Substitutions in an antibody Fv directed at a RelE/ParE family toxin

The target is a type II toxin-antitoxin system RelE/ParE family toxin from Comamonadaceae.

Target sequence: MRSYCVSVSPEAQDDLERLFEFALHASDEAFARRAIDTIETAFQLLQTLPHSCRKAAGGALGSALRELVIPLGGTGYVALFRILPPDQVQVLAVRHQRESDYH

Starting Fv, numbered sequentially along each chain: VH: QVQLQESGPGLVKPSETLSVTCTVSGGSLFFKTRVWGWIRQPPGKGLEWIGSIQHNGPTNYNPSLKSRVTISVDTSKNQFSLKLSSVTAADTAVYYCARLHNDYIVGGPVIPGAYVGHWGQGTLVTVSS VL: DIQMTQSPSTLSASVGDSVTITCRASQSISDYLAWYQQKPGKAPKLLIYKASNLQSGVPSRFSGSGSGTEFTLTISSLQPDDFATYYCQQYYSSPLTFGQGTKLEIK

Predicted starting complex, target first:
């Protein structure tokens, strides 16, 4: 079984901070912490099963990109990532499911 | 976008305490993976790391300055501050506040150092009698 | 403390040239190295983290390499906007330390 080294780009880390701020404003600190914990726990799937995630839409660069769907309650988050041979995964962006685009 | 803005007196007398505050907007000091720091640059010279602080209080100071440095957070105002005591002319510099980033590897070890992902615009503090 | 030594201190080049700046650590820092660009009167700007990873929004003519004690920043096909001072910084251990800087000037 192949294990992948999963890194979270600086841009994706900024997205996590933005999503934390949104959750804090919309509810409270406990909810915001649970949201981030849920996202980070979901990243663990990418250590073993990154190819099980849906392909992202797009052209030539889109064929290299995949999305991790992260449910939380009645909504959730989506993480954009790419698989870099031989055994690396890079999380590039994270958005709320209701956002129309990343960032 | 996160924005960092330094504020404080531009002139400090020798032997007194230099104080600079950084106001953070577009980001949160609550966010656990961020480390907040101070770097200075004497006019025409290189960069020196002063120290850093996490949202919940732990600090990490440059040993060369540790006896004179205090960094603190005020999460209610989304601010963090630098105090440098017993200043001399050698402490004249542009003071930058910073958001420090760590490499983030899922399931990886906590990395003790950090690089600067975002810089404030800097504020000159002159130490003059 | 880990000392960071840059070479050269000053580098003269023309638009269109390719240049290389070297940063040497006094002990191994693995690949925990960042590069910054600073223009006069401005704050530094992150170019590269983890020795070779290009920060978003930085032109692809910038590249970094190295591990252990020897690191390089390469700027291919220099543009007028690239004439600035460049700093390396290690983040392997506290205290965080910077190189002394390399000033890239128009020949």

All structures and effects described here come from computation rather than experiment.

The first variant is heavy-chain Tyr104→Asn/Ile105→Val, in CDR-H3. In the parent, the starting Fv, Tyr104 pairs its backbone with target Val8, lies against Val8, Gln13 and Glu40, and hydrogen-bonds to Glu40. Ile105 rests on target Cys5 and Ser7. The pair is predicted to be deleterious. The pose shifts and both smaller residues only graze the target strand, suggesting that the loop needs bulk here.

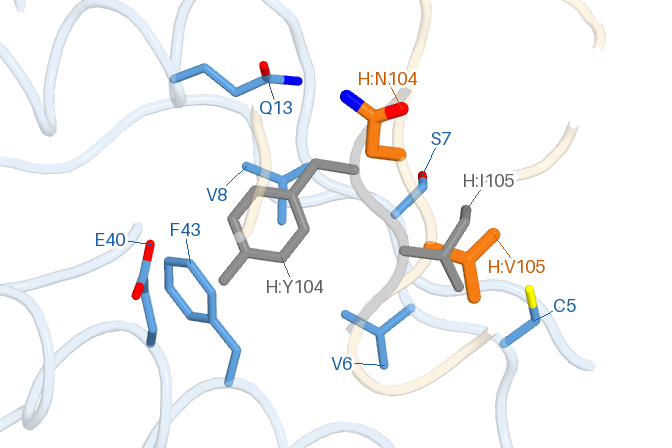
Heavy-chain Tyr104→Asn/Ile105→Val near target Cys5, Ser7, Val8, Gln13 and Glu40, with old side chains gray, new ones orange and target residues blue. In every panel, a dashed line is a polar contact in that particular model; some don't hold up in repeat predictions, and the text doesn't count them.

Heavy-chain Gly107→Asn adds a side chain where the loop just brushes target Gln47. The predicted effect is neutral. Asn107 hydrogen-bonds to Gln47, but such a bond may do little more than replace one to water.

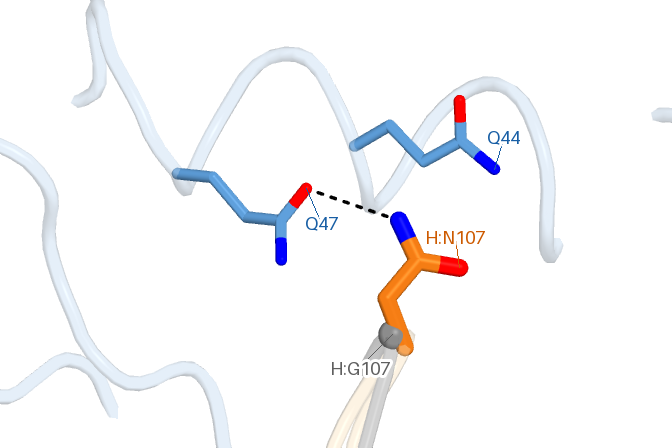
Heavy-chain Gly107→Asn beside target Gln44 and Gln47.

Heavy-chain Tyr104→Asn alone removes the ring that spans target Val8, Gln13 and Glu40. It is predicted to be strongly deleterious, more so than the double substitution. Asn104 keeps the backbone pairing and contact with Val8 but reaches neither Gln13 nor Glu40, so the large side chain appears to contribute much of this position's value.

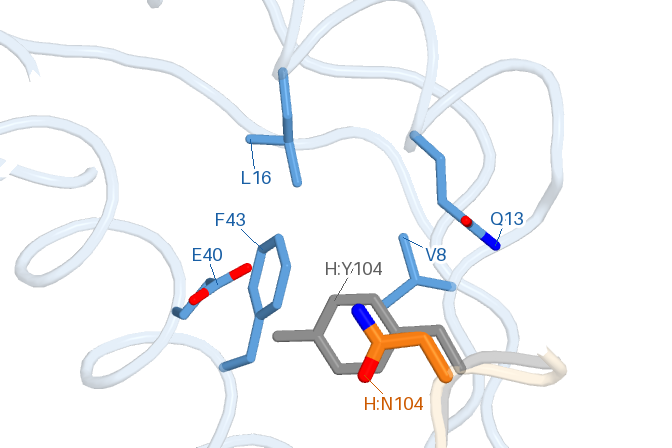
Heavy-chain Tyr104→Asn with target Val8, Gln13, Glu40 and Phe43.

Heavy-chain Gly107→His places a ring at the glycine that skirts target Gln47. This substitution is predicted to be deleterious. His107 lies against target Gln44 and hydrogen-bonds to it, so the contacts do not explain the result.

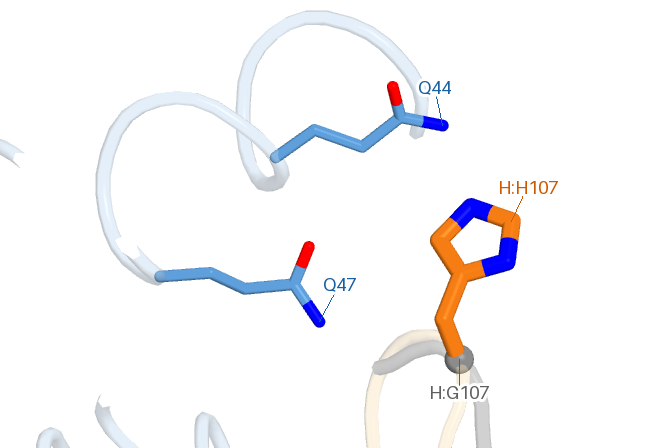
Heavy-chain Gly107→His beside target Gln44 and Gln47.

The next variant combines heavy-chain Asn102→Phe with light-chain Gln55→Arg. Asn102 makes a backbone hydrogen bond to target Gln13, while Gln55, in CDR-L2, is only marginally in contact with target Pro10. Together they are predicted to be neutral. Phe102 keeps the backbone bond, and Arg55 forms salt bridges with target Glu11 and Asp14. Heavy-chain His101 also gains contacts, but heavy-chain Arg34 loses its bridge to Asp14, so gains and losses may cancel.

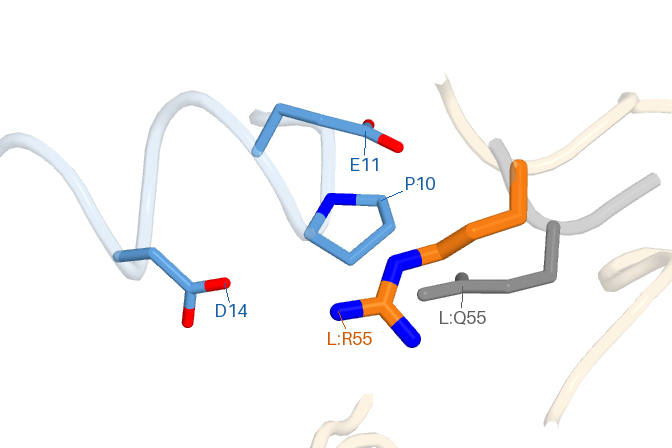
Light-chain Gln55→Arg near target Pro10, Glu11 and Asp14.

Heavy-chain Phe31→Tyr/light-chain Tyr49→Phe adds a hydroxyl to one ring and removes it from another. Phe31, in CDR-H1, sits among target Leu16, Glu17, Phe20 and Ile36, and the framework residue Tyr49 covers target Pro10. The prediction is again neutral. Both rings keep their partners, suggesting that the hydroxyls matter little in this pose.

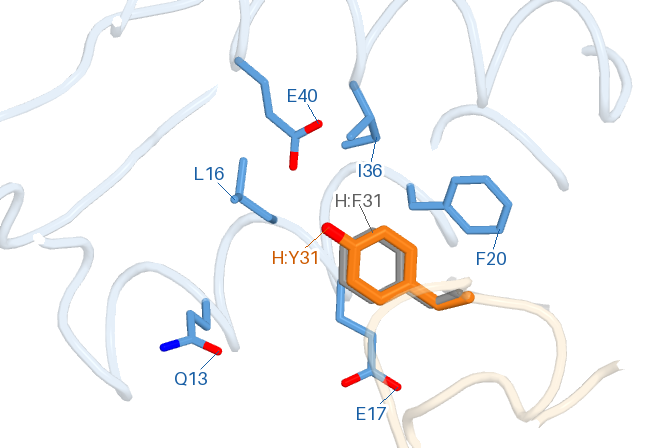
Heavy-chain Phe31→Tyr among target Leu16, Glu17, Phe20 and Ile36.

Heavy-chain Phe31→Tyr/Asn102→Tyr alters the same ring near target Phe20, along with the residue whose backbone bonds to target Gln13. This pair is also predicted to be neutral. The contacts of both positions persist, and position 102 probably tolerates a ring because it acts through its main chain.

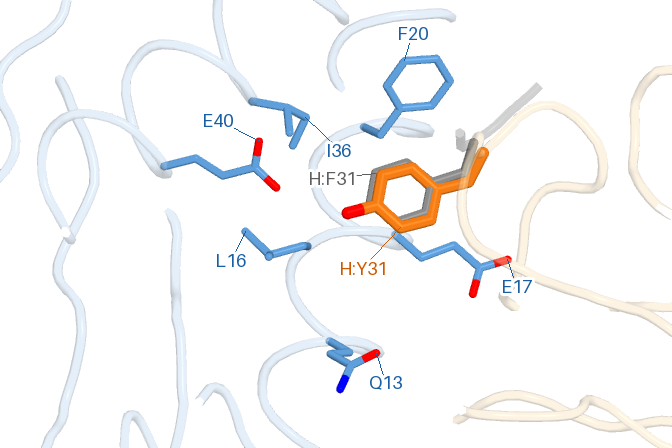
Heavy-chain Phe31→Tyr with target Gln13, Leu16, Glu17, Phe20 and Ile36.

Heavy-chain Ile105→Val/light-chain Tyr49→Leu trims the side chains lying over target Cys5 and Ser7 and over Pro10, respectively. A deleterious effect is predicted. Both replacements make only glancing contact. Lost packing is the likely cause, although it cannot be assigned to either site alone.

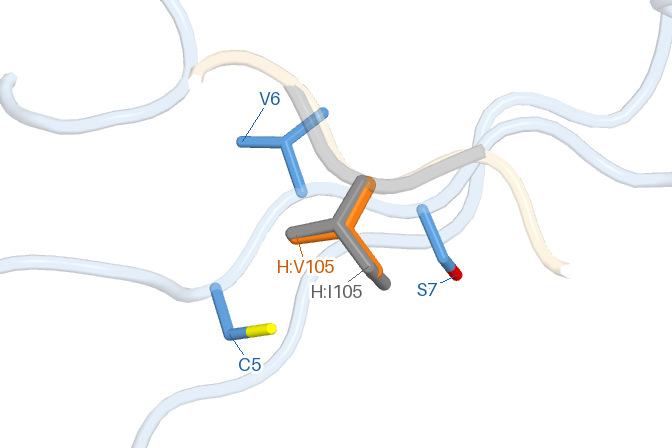
Heavy-chain Ile105→Val beside target Cys5, Val6 and Ser7.

Heavy-chain Gly27→Asn/Leu29→Tyr changes CDR-H1, where Gly27 only skims target Glu17 and Glu21 and Leu29 has no consistent partner. The variant is predicted to be beneficial and becomes the parent. In a shifted pose, Asn27 meets target Phe20, while Tyr29 lies against Phe20, Arg33 and Ile36 and hydrogen-bonds to Asp37. Light-chain Tyr49 now engages target Glu11, and heavy-chain Tyr115 reaches Pro10. Some contacts are given up, including the packing of heavy-chain Tyr104 against target Glu40. Better coverage of the hydrophobic patch around Phe20 plausibly explains the gain, which belongs to the pair.

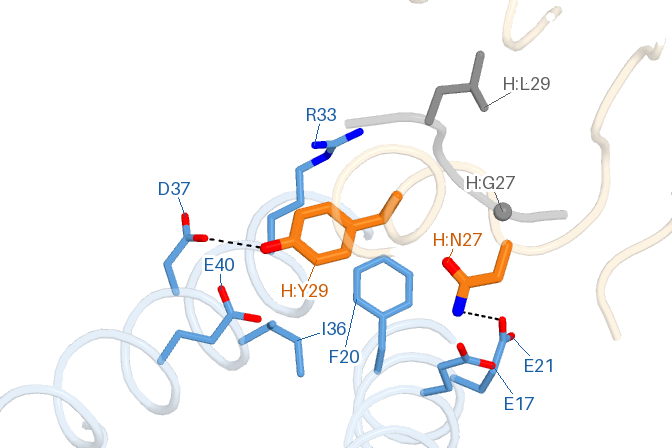
Heavy-chain Gly27→Asn/Leu29→Tyr near target Phe20, Arg33, Ile36 and Asp37, with the earlier binder superimposed on the new pose.

Heavy-chain Tyr29→Asp replaces the ring now touching target Phe20, Arg33, Ile36 and Asp37. It is predicted to be strongly deleterious. Asp29 holds no lasting contact, and the pose moves again. A short, charged side chain presumably cannot cover this largely nonpolar patch.

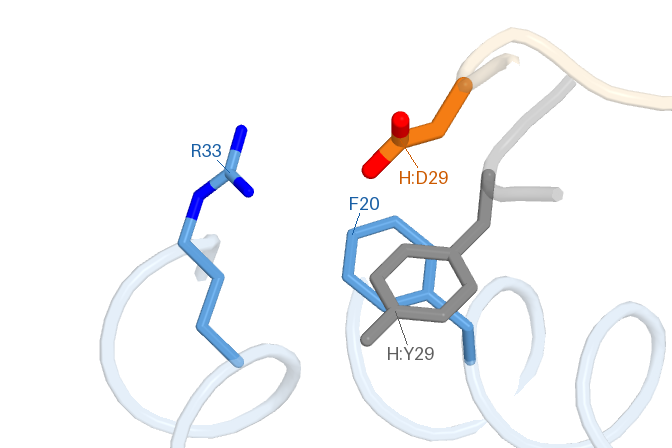
Heavy-chain Tyr29→Asp near target Phe20 and Arg33, with the parent superimposed on the new pose.

In heavy-chain Tyr104→Leu, the outgoing tyrosine pairs its backbone with target Val8 and leans on Val8 and Gln13. The predicted effect is strongly deleterious. Leu104 retains the backbone bond and the Gln13 contact but no longer packs against Val8. With the asparagine result, this suggests that the site needs the size or flat shape of a ring, beyond mere hydrophobicity.

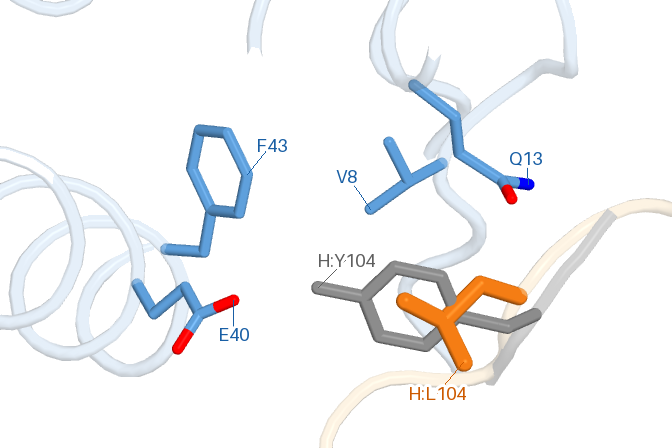
Heavy-chain Tyr104→Leu with target Val8, Gln13, Glu40 and Phe43.

Heavy-chain Asn102→Glu/light-chain Tyr49→Phe alters the residue backbone-bonded to target Gln13 and the tyrosine that now touches and hydrogen-bonds to target Glu11. The combination is predicted to be strongly deleterious. Glu102 keeps the backbone bond, but Phe49 loses contact with the target. The hydroxyl that seemed dispensable in the earlier pose may matter in this one, or the added negative charge may be unwelcome near target Glu11, Asp14 and Glu17. The variant does not separate these possibilities.

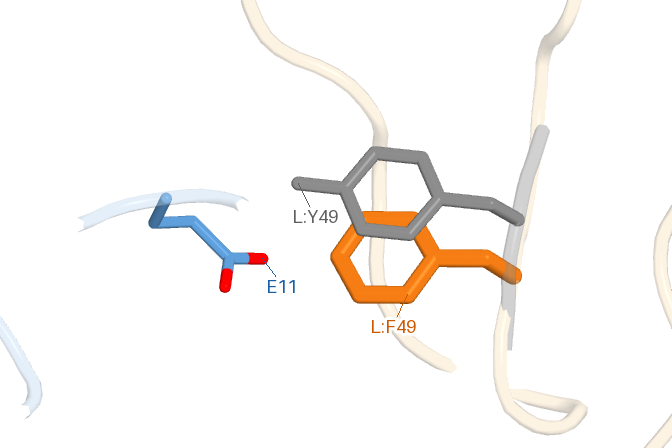
Light-chain Tyr49→Phe beside target Glu11.

Heavy-chain Asp103→Glu/Gly107→Asn changes residues on either side of the CDR-H3 segment that pairs with the target strand. Asp103 loosely borders target Ser7 through Pro10 and Gln13, and Gly107 has no stable contact in this parent. These substitutions are predicted to be beneficial, and both are carried forward. Glu103 rests against target Ser7 and hydrogen-bonds to Ser7 and Gln90, whereas Asn107 lightly touches Gln44 and Gln47. The longer reach of glutamate is a plausible reason, but neither substitution is examined alone in this parent.

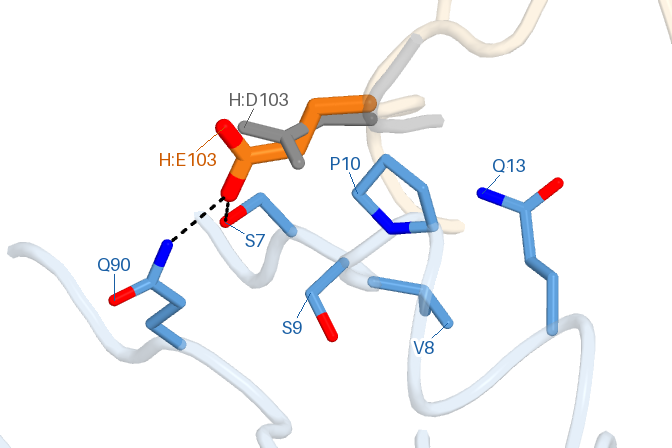
Heavy-chain Asp103→Glu near target Ser7, Val8, Ser9 and Gln90.

Light-chain Tyr49→Asn exchanges the ring that contacts and hydrogen-bonds to target Glu11 for a small amide. The change is predicted to be beneficial, giving a new parent. Asn49 keeps the hydrogen bond without the packing, which suggests that a polar partner for Glu11 matters more than a ring in this pose. CDR-H1 also readjusts: heavy-chain Asn27 gains hydrogen bonds to target Glu29 and Arg33, and heavy-chain Ser28 to Arg33, while heavy-chain Tyr29 and Phe30 lose some packing. The benefit may therefore be partly indirect.

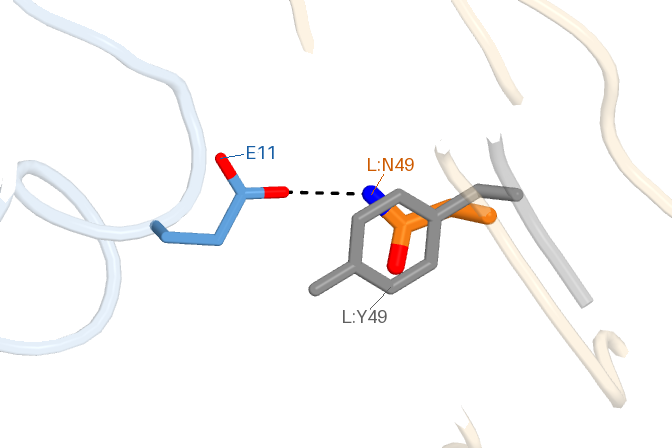
Light-chain Tyr49→Asn beside target Glu11.

Heavy-chain Phe30→Tyr/Tyr104→Leu modifies one ring set against target Glu17, Phe20 and Glu21 and another set against Val8 and Gln13. The pair is predicted to be deleterious. Tyr30 keeps its contacts and adds a hydrogen bond to Glu21, but Leu104 retains only the backbone pairing, and heavy-chain Val106 loses target Phe43. Given its earlier effect alone, Leu104 is the likelier cause.

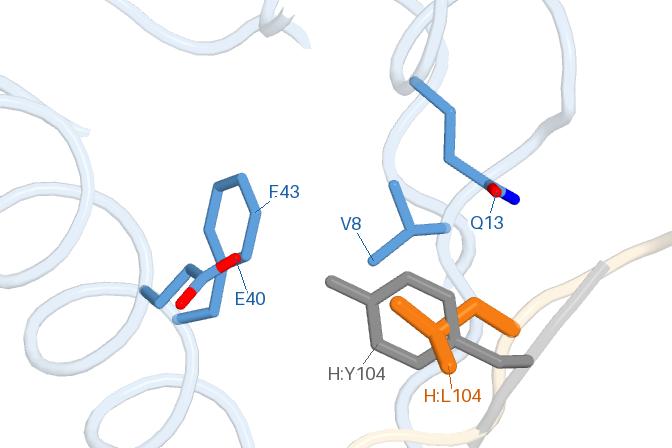
Heavy-chain Tyr104→Leu near target Val8, Gln13, Glu40 and Phe43.

Heavy-chain Tyr29→Lys puts a flexible, positive side chain where the ring now contacts target Glu17, Phe20 and Ile36. A strongly deleterious effect is predicted. Lys29 finds no steady partner, and the hydrogen bonds from heavy-chain Asn27 and Ser28 disappear. Since either charge fares poorly here, the ring probably both covers the patch and holds the loop in place.

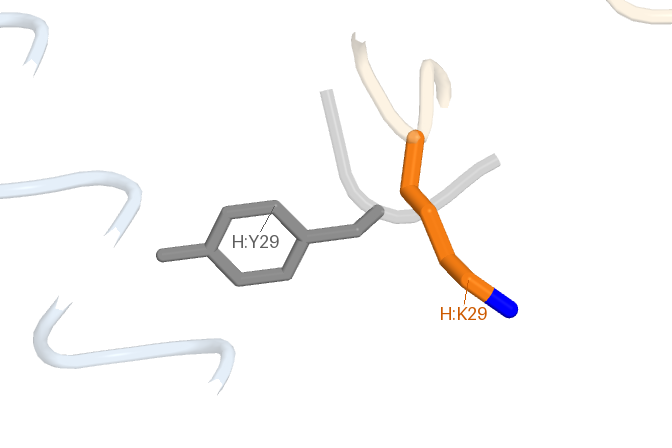
Heavy-chain Tyr29→Lys, with the parent superimposed on the new pose.

The best design overall carries heavy-chain Gly27→Asn/Leu29→Tyr/Asp103→Glu/Gly107→Asn and light-chain Tyr49→Asn. It is predicted to be far better than the starting Fv, and its interface is modelled with confidence.

Final Fv: VH: QVQLQESGPGLVKPSETLSVTCTVSGNSYFFKTRVWGWIRQPPGKGLEWIGSIQHNGPTNYNPSLKSRVTISVDTSKNQFSLKLSSVTAADTAVYYCARLHNEYIVNGPVIPGAYVGHWGQGTLVTVSS VL: DIQMTQSPSTLSASVGDSVTITCRASQSISDYLAWYQQKPGKAPKLLINKASNLQSGVPSRFSGSGSGTEFTLTISSLQPDDFATYYCQQYYSSPLTFGQGTKLEIK

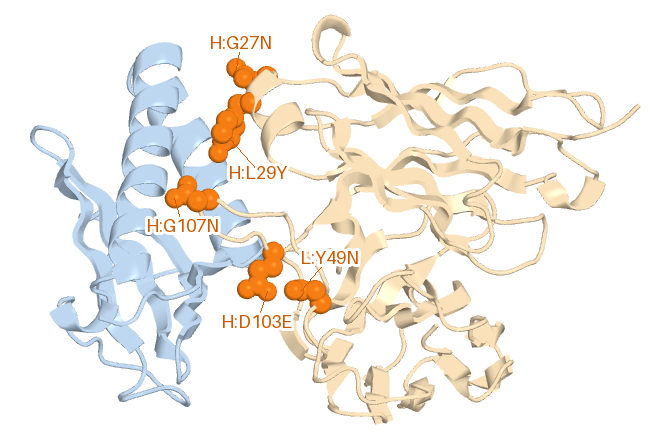
The final complex, with the target pale blue, the binder pale orange and the side chains that differ from the start shown as orange spheres.

The predictions favor a binder that joins the target's N-terminal strand while covering the neighboring helices. Heavy-chain Tyr104 and Val106 pair their backbones with target Val8 and Val6. Position 104 calls for a large aromatic side chain, and the nonpolar Val106 meets target Phe43 and Gln44. Between them, heavy-chain Ile105 covers target Cys5 and Ser7. On the helical face, the favored arrangement has aromatic rings at heavy-chain 29 and 30 around target Phe20, with heavy-chain Arg34 and Arg99 answering the acidic Asp14 and Glu17. Polar side chains suit the margins: heavy-chain Asn27 for target Glu29 and Arg33, heavy-chain Glu103 for Ser7, heavy-chain Asn107 for Gln44, and a hydrogen-bond donor such as asparagine at light-chain 49 for Glu11.

The predictions disfavor asparagine or leucine at heavy-chain 104, either charge at heavy-chain 29 and histidine at heavy-chain 107. With less certainty, because they appear only in pairs, they also argue against valine at heavy-chain 105, glutamate at heavy-chain 102 and, in the later pose, a nonpolar residue at light-chain 49. An added hydrogen bond or salt bridge does not by itself ensure a predicted gain.